The target was a META domain-containing protein from Tateyamaria: MIRSAAALLIGCGTLCQADGAATSWQLIELSGTAFSASATLTIGEDGQITGRAPCNRYAARLLNGGTAFEVGPIMATKMACPDLVAETVFFDILAEVANSETRDGFLILHAATGAEMVFKPAE

The starting binder was an antibody Fv, with each chain numbered sequentially: VH: QVQLQESGPGLVQPSQSLSITCTVSGFSLTLYWVHWVRQSPGKGLEWLGVIASAGRLLYNAAFISRLSISKDNSKSQVFFKMNSLQTNDTAIYFCVRTDILNFATDYWGQGTLVTVSA VL: DVLMTQTPLSLPVSLGDQASISCRSSQTNYYDGYYNSVEWYLQKPGQSPKLLIYKASNRFSGVPDRFSGSGSGTDFTLKISRVEAADLGVYYCFQPFQVPFTFGGGTKLEIK

Predicted structure:
């Protein structure tokens, strides 16, 4: 079941820590490559995922508790902007995430294919 | 081995529709983007659109009113349909994939020639 | 739309020469230096284009090290250090960073 997170956060089906733990995250790397467009991810206590992708706001449900991190259908606004390619990649990989971990204050989401999303705490 | 192969009609009359099927092997359509690109003597290489791995579509605005792209992941097929063809649509049509991990547009099909002539 | 302007249109060489092909985009890629930037292709007669370079400077698998790509912002260059017969054909640059994706007009590398 979901529980408060690994010190740092998690992902891991639940992990949020009280004071000082990040629940909002900013994407900084995608499969070892820096991600310069803006993408955020916030994990709510109710299992809702929300954020801003490079062009659009989005929402999804976290479908499993525990160490799994399965994202349900992603719903987003439909604005066009110059970053639409980056946004399309962001949504494609987010839809394939299977687990998460927290490492050295970063949130790491792992897709079943081996792709990785690295987030830092949002300011 | 990665392969993409286009199958289309060859000859199309003006004002008719064009349907091309891209059959892929050696990779999963759930993990790669597939683009459609055409090549003609008058306009060179033109990008027409792409279906992303999760099914999102991006189209060239110049073609969006008459173009649709879809896929069937279980059959390893991507479908291209373009309506209202005219003689200046005569071209070689390619399907092309993008590796989303490296984001490299790395393998092209052999292409299929489509001639629009009365 | 991003216009990709290639020069020269035709590049006559002798085998063994160095060749240099320029591609200029009409707009800067604001996220230049991360995962989607200019690609270079070689198309030989009767064949599909083959990827040589992606992300402006990364050689694709199996591409000889005599091919190198460079540039950022709006100016990109493909260099061939010693042209071989297998390198003859038409070279295209391609921008995959802004819809619609666009190709350069091509540079024909041919024997003098």
């Amino acid at each position: 079941m979901i529980r408060s997170a690994a010190a740092l956060l998690i992902g891991c089906g639940t992990l949020c820590q009280a004071d000082g733990a990040a629940t909002s995250w900013q994407l900084i790397e995608l499969s070892g490559t820096a991600f310069s467009a803006s993408a955020t991810l916030t994990i709510g206590e109710d299992g809702q995922i929300t954020g801003r992708a490079p062009c659009n706001r989005y929402a999804a449900r976290l479908l499993n508790g525990g160490t799994a991190f399965e994202v349900g259908p992603i719903m987003a606004t439909k604005m066009a902007c110059p970053d639409l390619v980056a946004e399309t990649v962001f949504f494609d990989i987010l839809a394939e995430v299977a687990n998460s971990e927290t490492r050295d204050g970063f949130l790491i989401l792992h897709a079943a294919t081996g792709a990785e999303m690295v987030f830092k705490p949002a300011e | 081995q990665v392969q993409l192969q286009e199958s289309g009609p060859g000859l199309v009359q003006p004002s008719q529709s064009l349907s091309i099927t891209c059959t892929v092997s050696g990779f999963s359509l759930t993990l790669y983007w597939v683009h459609w690109v055409r090549q003609s003597p008058g306009k060179g290489l033109e990008w027409l659109g792409v279906i992303a791995s999760a099914g999102r579509l991006l189209y060239n605005a110049a073609f969006i009113s008459r173009l649709s792209i879809s896929k069937d992941n279980s059959k390893s097929q991507v479908f291209f349909k373009m309506n209202s063809l005219q003689t200046n649509d005569t071209a070689i049509y390619f399907c092309v994939r993008t590796d989303i991990l490296n984001f490299a547009t790395d393998y092209w099909g052999q292409g299929t020639l489509v001639t629009v002539s009365a | 739309d991003v216009l990709m302007t290639q020069t020269p249109l035709s590049l006559p060489v002798s085998l063994g020469d160095q060749a240099s092909i320029s591609c200029r985009s009409s707009q800067t890629n604001y996220y230049d230096g991360y995962y989607n930037s200019v690609e270079w292709y070689l198309q030989k007669p009767g064949q599909s284009p083959k990827l040589l370079i992606y992300k402006a400077s990364n050689r694709f698998s199996g591409v000889p090290d005599r091919f190198s790509g460079s540039g950022s912002g709006t100016d990109f260059t493909l260099k061939i250090s010693r042209v071989e017969a297998a390198d003859l054909g038409v070279y295209y640059c391609f921008q995959p960073f802004q819809v619609p994706f666009t190709f350069g007009g091509g540079t024909k590398l041919e024997i003098k």

The site centred on a helical stretch of the target, from Leu84 to Glu96, flanked by loops and strands. Heavy-chain Trp33, Ser53 and Ala54 hydrogen-bonded to target Asp92, while residues from both chains covered target Leu84, Val85, Ala86, Thr88, Val89 and Phe91. All structures and binding outcomes described here were computed, not measured. Each variant was compared with the parent sequence, meaning the best design up to that point.

Heavy-chain A54P with I100D was predicted to impair binding severely. In CDR-H2, Ala54 had made a backbone hydrogen bond to target Asp92; in CDR-H3, Ile100 had only grazed target Ile93. The variant could not be placed reliably on the target. Proline lacks a backbone NH, and a new aspartate might repel Asp92, so either substitution could have been responsible.

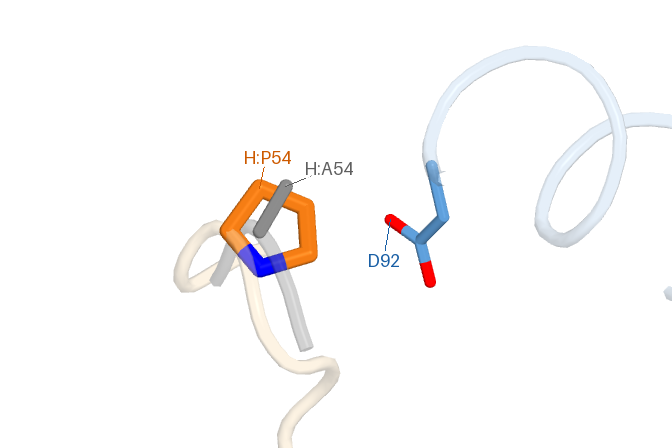
Heavy-chain A54P overlaid on the parent pose near target Asp92, with the old side chain gray, the new one orange and target residues blue. These views use one predicted model apiece and draw its polar contacts as dashes; only those that persist from model to model count as bonds in the text.

For heavy-chain R56E with light-chain V99L, the prediction was much poorer binding. Arg56 in CDR-H2 had rested against target Thr88 and Phe91, whereas Val99 in CDR-L3 had scarcely reached target Val85. No dependable pose emerged. A negative charge near Asp92 was a plausible cause, but the two substitutions were not separated.

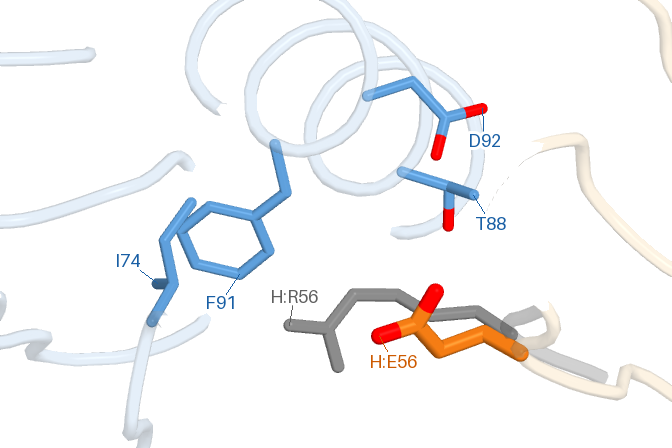
Heavy-chain R56E overlaid on the parent pose near target Thr88, Phe91 and Asp92.

Heavy-chain R56I alone had essentially no effect on predicted binding. Isoleucine preserved the packing on target Thr88 and Phe91, and heavy-chain Ala54 settled against Asp92. This suggested that arginine's hydrocarbon stem mattered more than its charge. The parent sequence was kept.

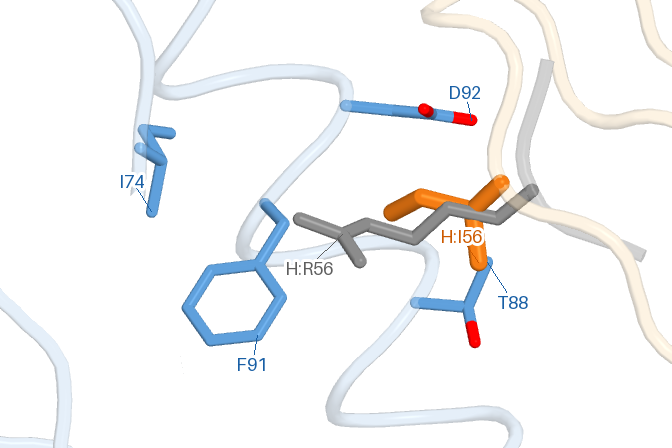
Heavy-chain R56I beside target Thr88, Phe91 and Asp92.

Introduced together, heavy-chain R56I and light-chain F97Y produced no net change in modelled binding. Ile56 behaved as before. In CDR-L3, Phe97 had brushed target Pro82 and Val85, and tyrosine brushed only Val85, its hydroxyl apparently finding no partner on the target. Neither substitution was retained.

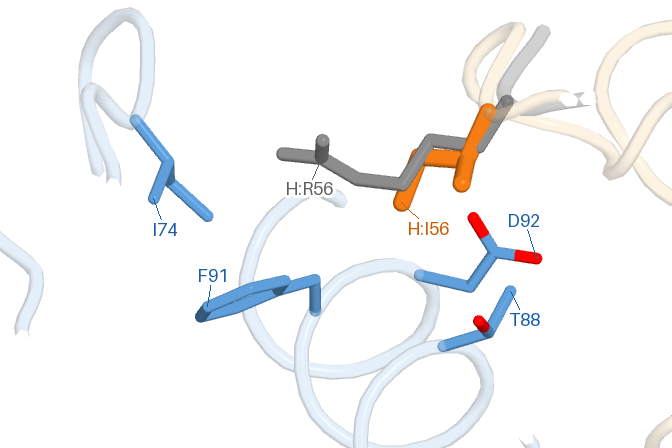
Heavy-chain R56I, from the paired variant, beside target Thr88 and Phe91.

Heavy-chain W33F caused a large predicted impairment. This CDR-H1 tryptophan had lain against target Thr88 and Val89 while hydrogen-bonding to Asp92; with phenylalanine, the binding mode became uncertain. Phenylalanine is smaller and lacks the indole NH, so an aromatic ring alone seemed insufficient.

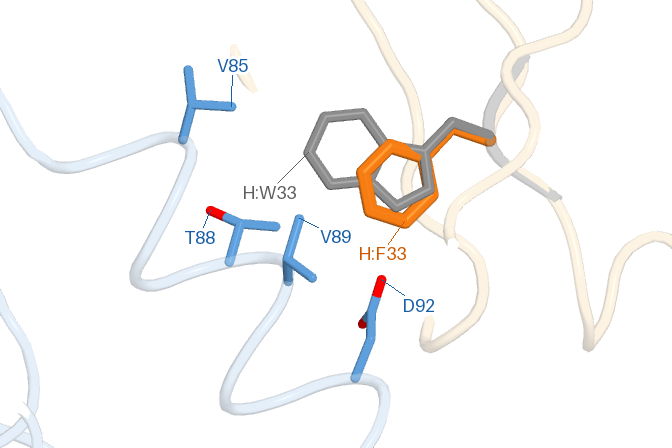
Heavy-chain W33F overlaid on the parent pose near target Thr88, Val89 and Asp92.

The computed result of heavy-chain R56N was far poorer binding, with no convincing pose. Asparagine is short and polar, and probably could not cover target Thr88 and Phe91 as arginine and isoleucine had.

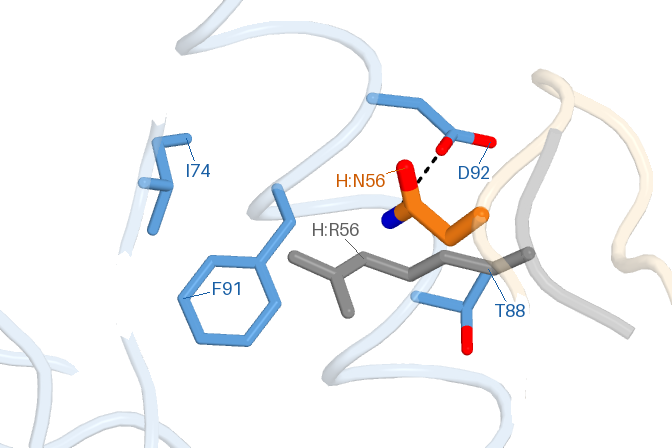
Heavy-chain R56N with target Thr88, Phe91 and Asp92.

Heavy-chain R56K left expected binding about the same. Lysine stayed against target Thr88 but gave up Phe91. Its long aliphatic stem appeared to be an adequate replacement, though it offered no reason to change the parent sequence.

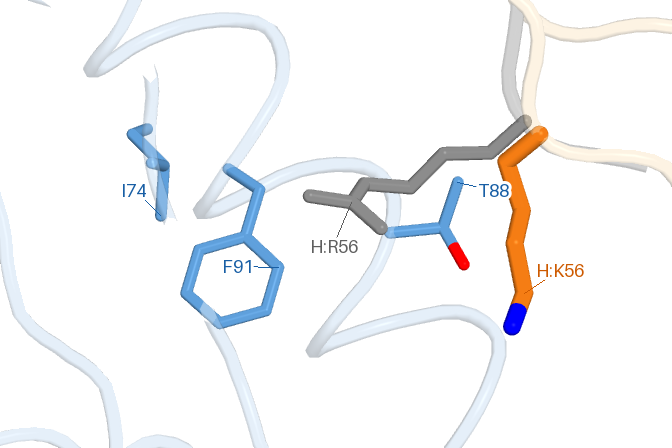
Heavy-chain R56K beside target Thr88 and Phe91.

Heavy-chain A52G and L101R together produced a large loss in predicted binding. Ala52 in CDR-H2 had lightly touched target Thr88 and Asp92, and Leu101 in CDR-H3 had packed against target Ala115. The variant had no well-defined position on the target. Glycine may have loosened the loop that held Asp92, or arginine may have fitted poorly beside Ala115.

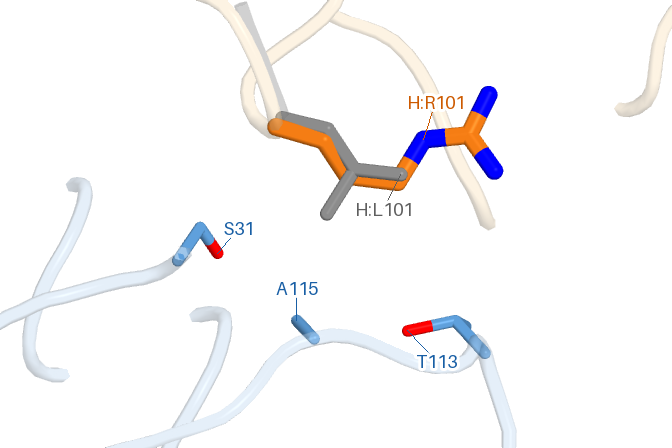
Heavy-chain L101R with target Ser31, Thr113 and Ala115.

Heavy-chain T30S with R56K was predicted to be neutral. Serine, like threonine, only skimmed target Glu96 from CDR-H1, and Lys56 again packed on Thr88 alone. A new hydrogen bond from light-chain Lys55 to target Thr33 brought no evident advantage, and the pair was set aside.

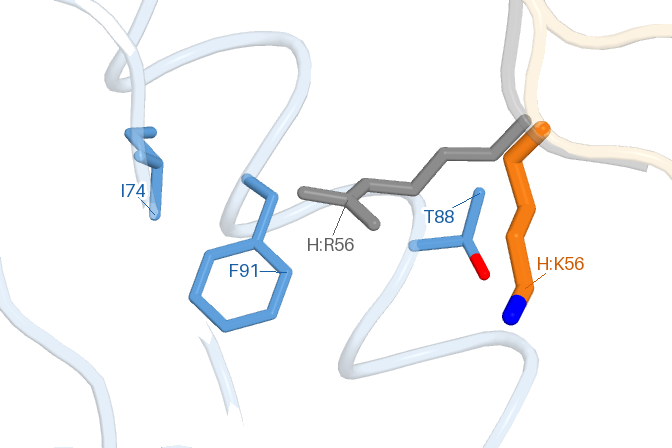
Heavy-chain R56K, from the paired variant, beside target Thr88 and Phe91.

For heavy-chain A54N, the modelled outcome was poorer binding. Asparagine kept alanine's backbone hydrogen bond to target Asp92 and added a side-chain bond and packing there. Heavy-chain Arg56 gained contacts with target Glu87 and Thr88, and Ile100 with Asp92. However, heavy-chain Ser53 lost its backbone bond to Asp92, suggesting that the original loop geometry was worth more than the added contacts.

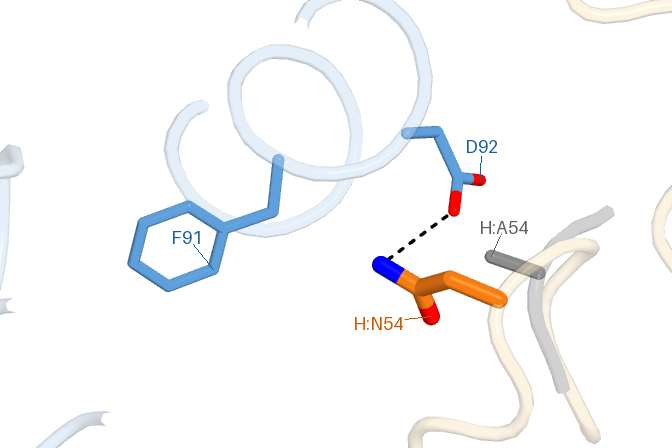
Heavy-chain A54N beside target Phe91 and Asp92.

Heavy-chain L101S had no appreciable effect on predicted binding. Serine abandoned leucine's contact with target Ala115, while light-chain Tyr31 came to rest on target Asp83. The Ala115 contact therefore seemed dispensable or readily offset. The parent sequence remained unchanged.

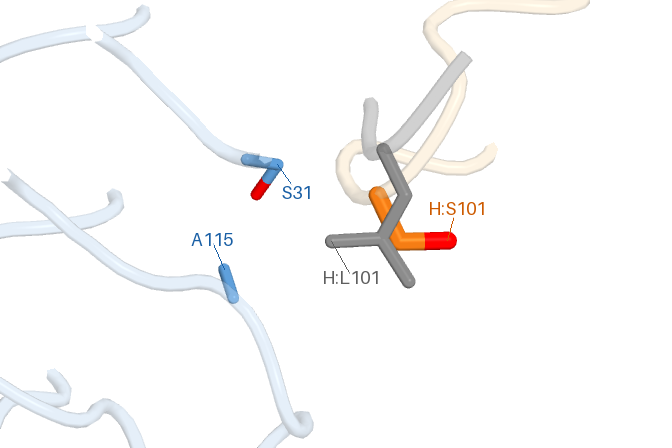
Heavy-chain L101S near target Ser31 and Ala115.

Introduced into the parent sequence, light-chain P96W produced a gain in computed binding. Proline in CDR-L3 had hardly reached target Val85, but tryptophan packed against it. Light-chain Tyr31 also gained packing on target Ser36 and Ala37 and a hydrogen bond to Asp83. The broad indole probably covered the nonpolar valine more fully, and this variant became the parent sequence.

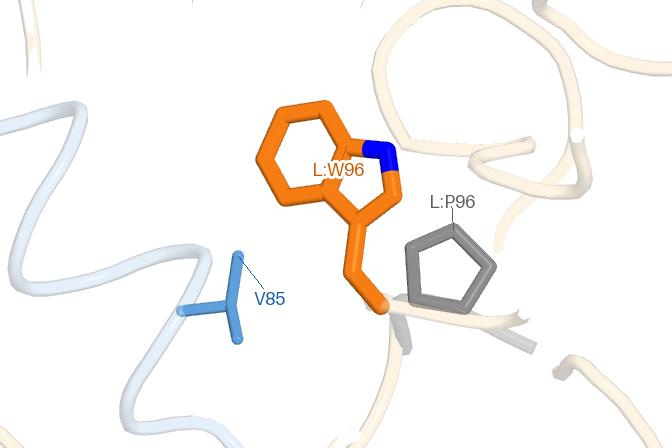
Light-chain P96W beside target Val85.

Heavy-chain L31R with light-chain Y35V was predicted to improve binding. In CDR-H1, arginine packed on target Thr113 as leucine had. In CDR-L1, Tyr35 had lain against target Phe35 and Ala86, whereas valine only grazed Thr33. Light-chain Tyr31 lost its recently gained contacts, but Gly33 made a backbone hydrogen bond to target Ser36, and Tyr34 packed on target Phe35 and bonded to the Leu30 backbone. The smaller valine may have let the loop reseat, although neither substitution was tested alone. Both entered the parent sequence.

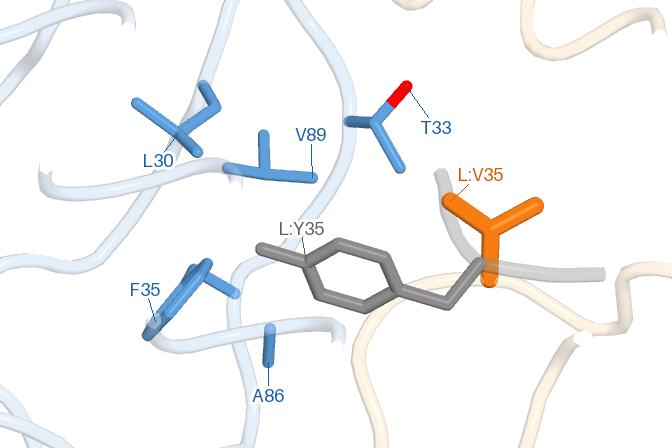
Light-chain Y35V beside target Leu30, Thr33, Phe35 and Ala86.

The predicted consequence of light-chain Q98Y was poorer binding. Glutamine in CDR-L3 had made only glancing contact with target Pro82 and Val85. Tyrosine packed on Pro82, and light-chain Tyr31 on Asp83, but the hydrogen bonds from light-chain Gly33 and Tyr34 disappeared. The ring may have displaced CDR-L1, and the substitution was dropped.

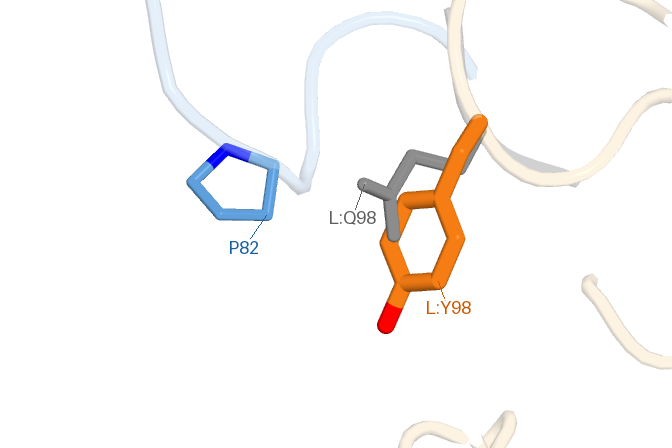
Light-chain Q98Y beside target Pro82.

Heavy-chain W33G with light-chain F97M greatly weakened modelled binding. Trp33 had covered target Val85, Thr88 and Val89 and bonded to Asp92, while Phe97 had been marginal, near Pro82 and Val85. No reliable complex was obtained. Given the W33F result, removal of the indole was the likelier cause, though methionine may have contributed.

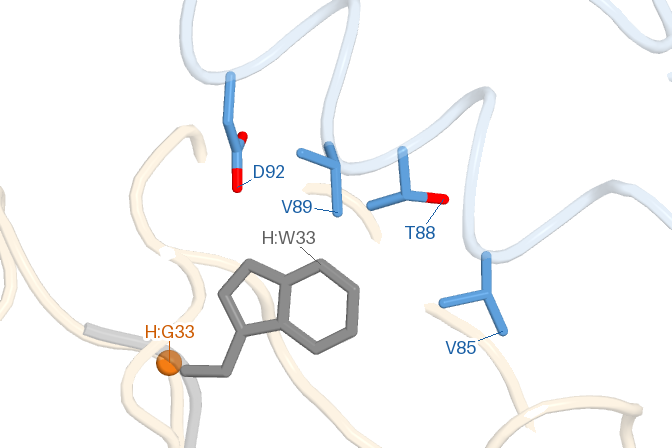
Heavy-chain W33G overlaid on the parent pose near target Val85, Thr88, Val89 and Asp92.

The best design thus carried heavy-chain L31R and light-chain Y35V and P96W. Its predicted binding was far better than that of the starting design, with moderate confidence in the interface.

Its sequence was: VH: QVQLQESGPGLVQPSQSLSITCTVSGFSLTRYWVHWVRQSPGKGLEWLGVIASAGRLLYNAAFISRLSISKDNSKSQVFFKMNSLQTNDTAIYFCVRTDILNFATDYWGQGTLVTVSA VL: DVLMTQTPLSLPVSLGDQASISCRSSQTNYYDGYVNSVEWYLQKPGQSPKLLIYKASNRFSGVPDRFSGSGSGTDFTLKISRVEAADLGVYYCFQWFQVPFTFGGGTKLEIK

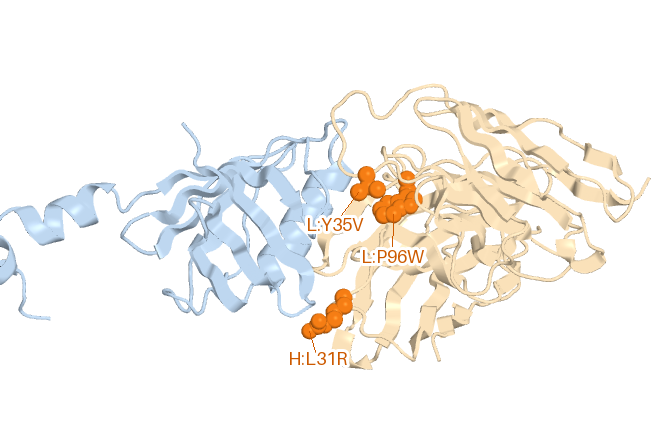
The final complex, with the target pale blue, the binder pale orange and the side chains that differ from the start as orange spheres.

For this target, the predictions favored nonpolar cover over the helix, combined with hydrogen bonds to Asp92. Heavy-chain Trp33 supplied both, supported by Ser53 and a small Ala54 with its backbone NH available. Heavy-chain position 56 needed a substantial hydrocarbon portion, as in arginine, lysine or isoleucine. Heavy-chain Leu58 and Phe103 covered target Leu84 and Val89, while light-chain Phe101 and a large aromatic at position 96 covered Val85. Beside the helix, the favored arrangement had light-chain Gly33 and Tyr34 engaging the target between Leu30 and Ser36, in a design with light-chain Val35 and heavy-chain Arg31. The predictions argued against shrinking heavy-chain Trp33, placing asparagine at heavy-chain 54 or 56, or placing tyrosine at light-chain 98; added contacts did not appear to pay when they cost existing backbone hydrogen bonds.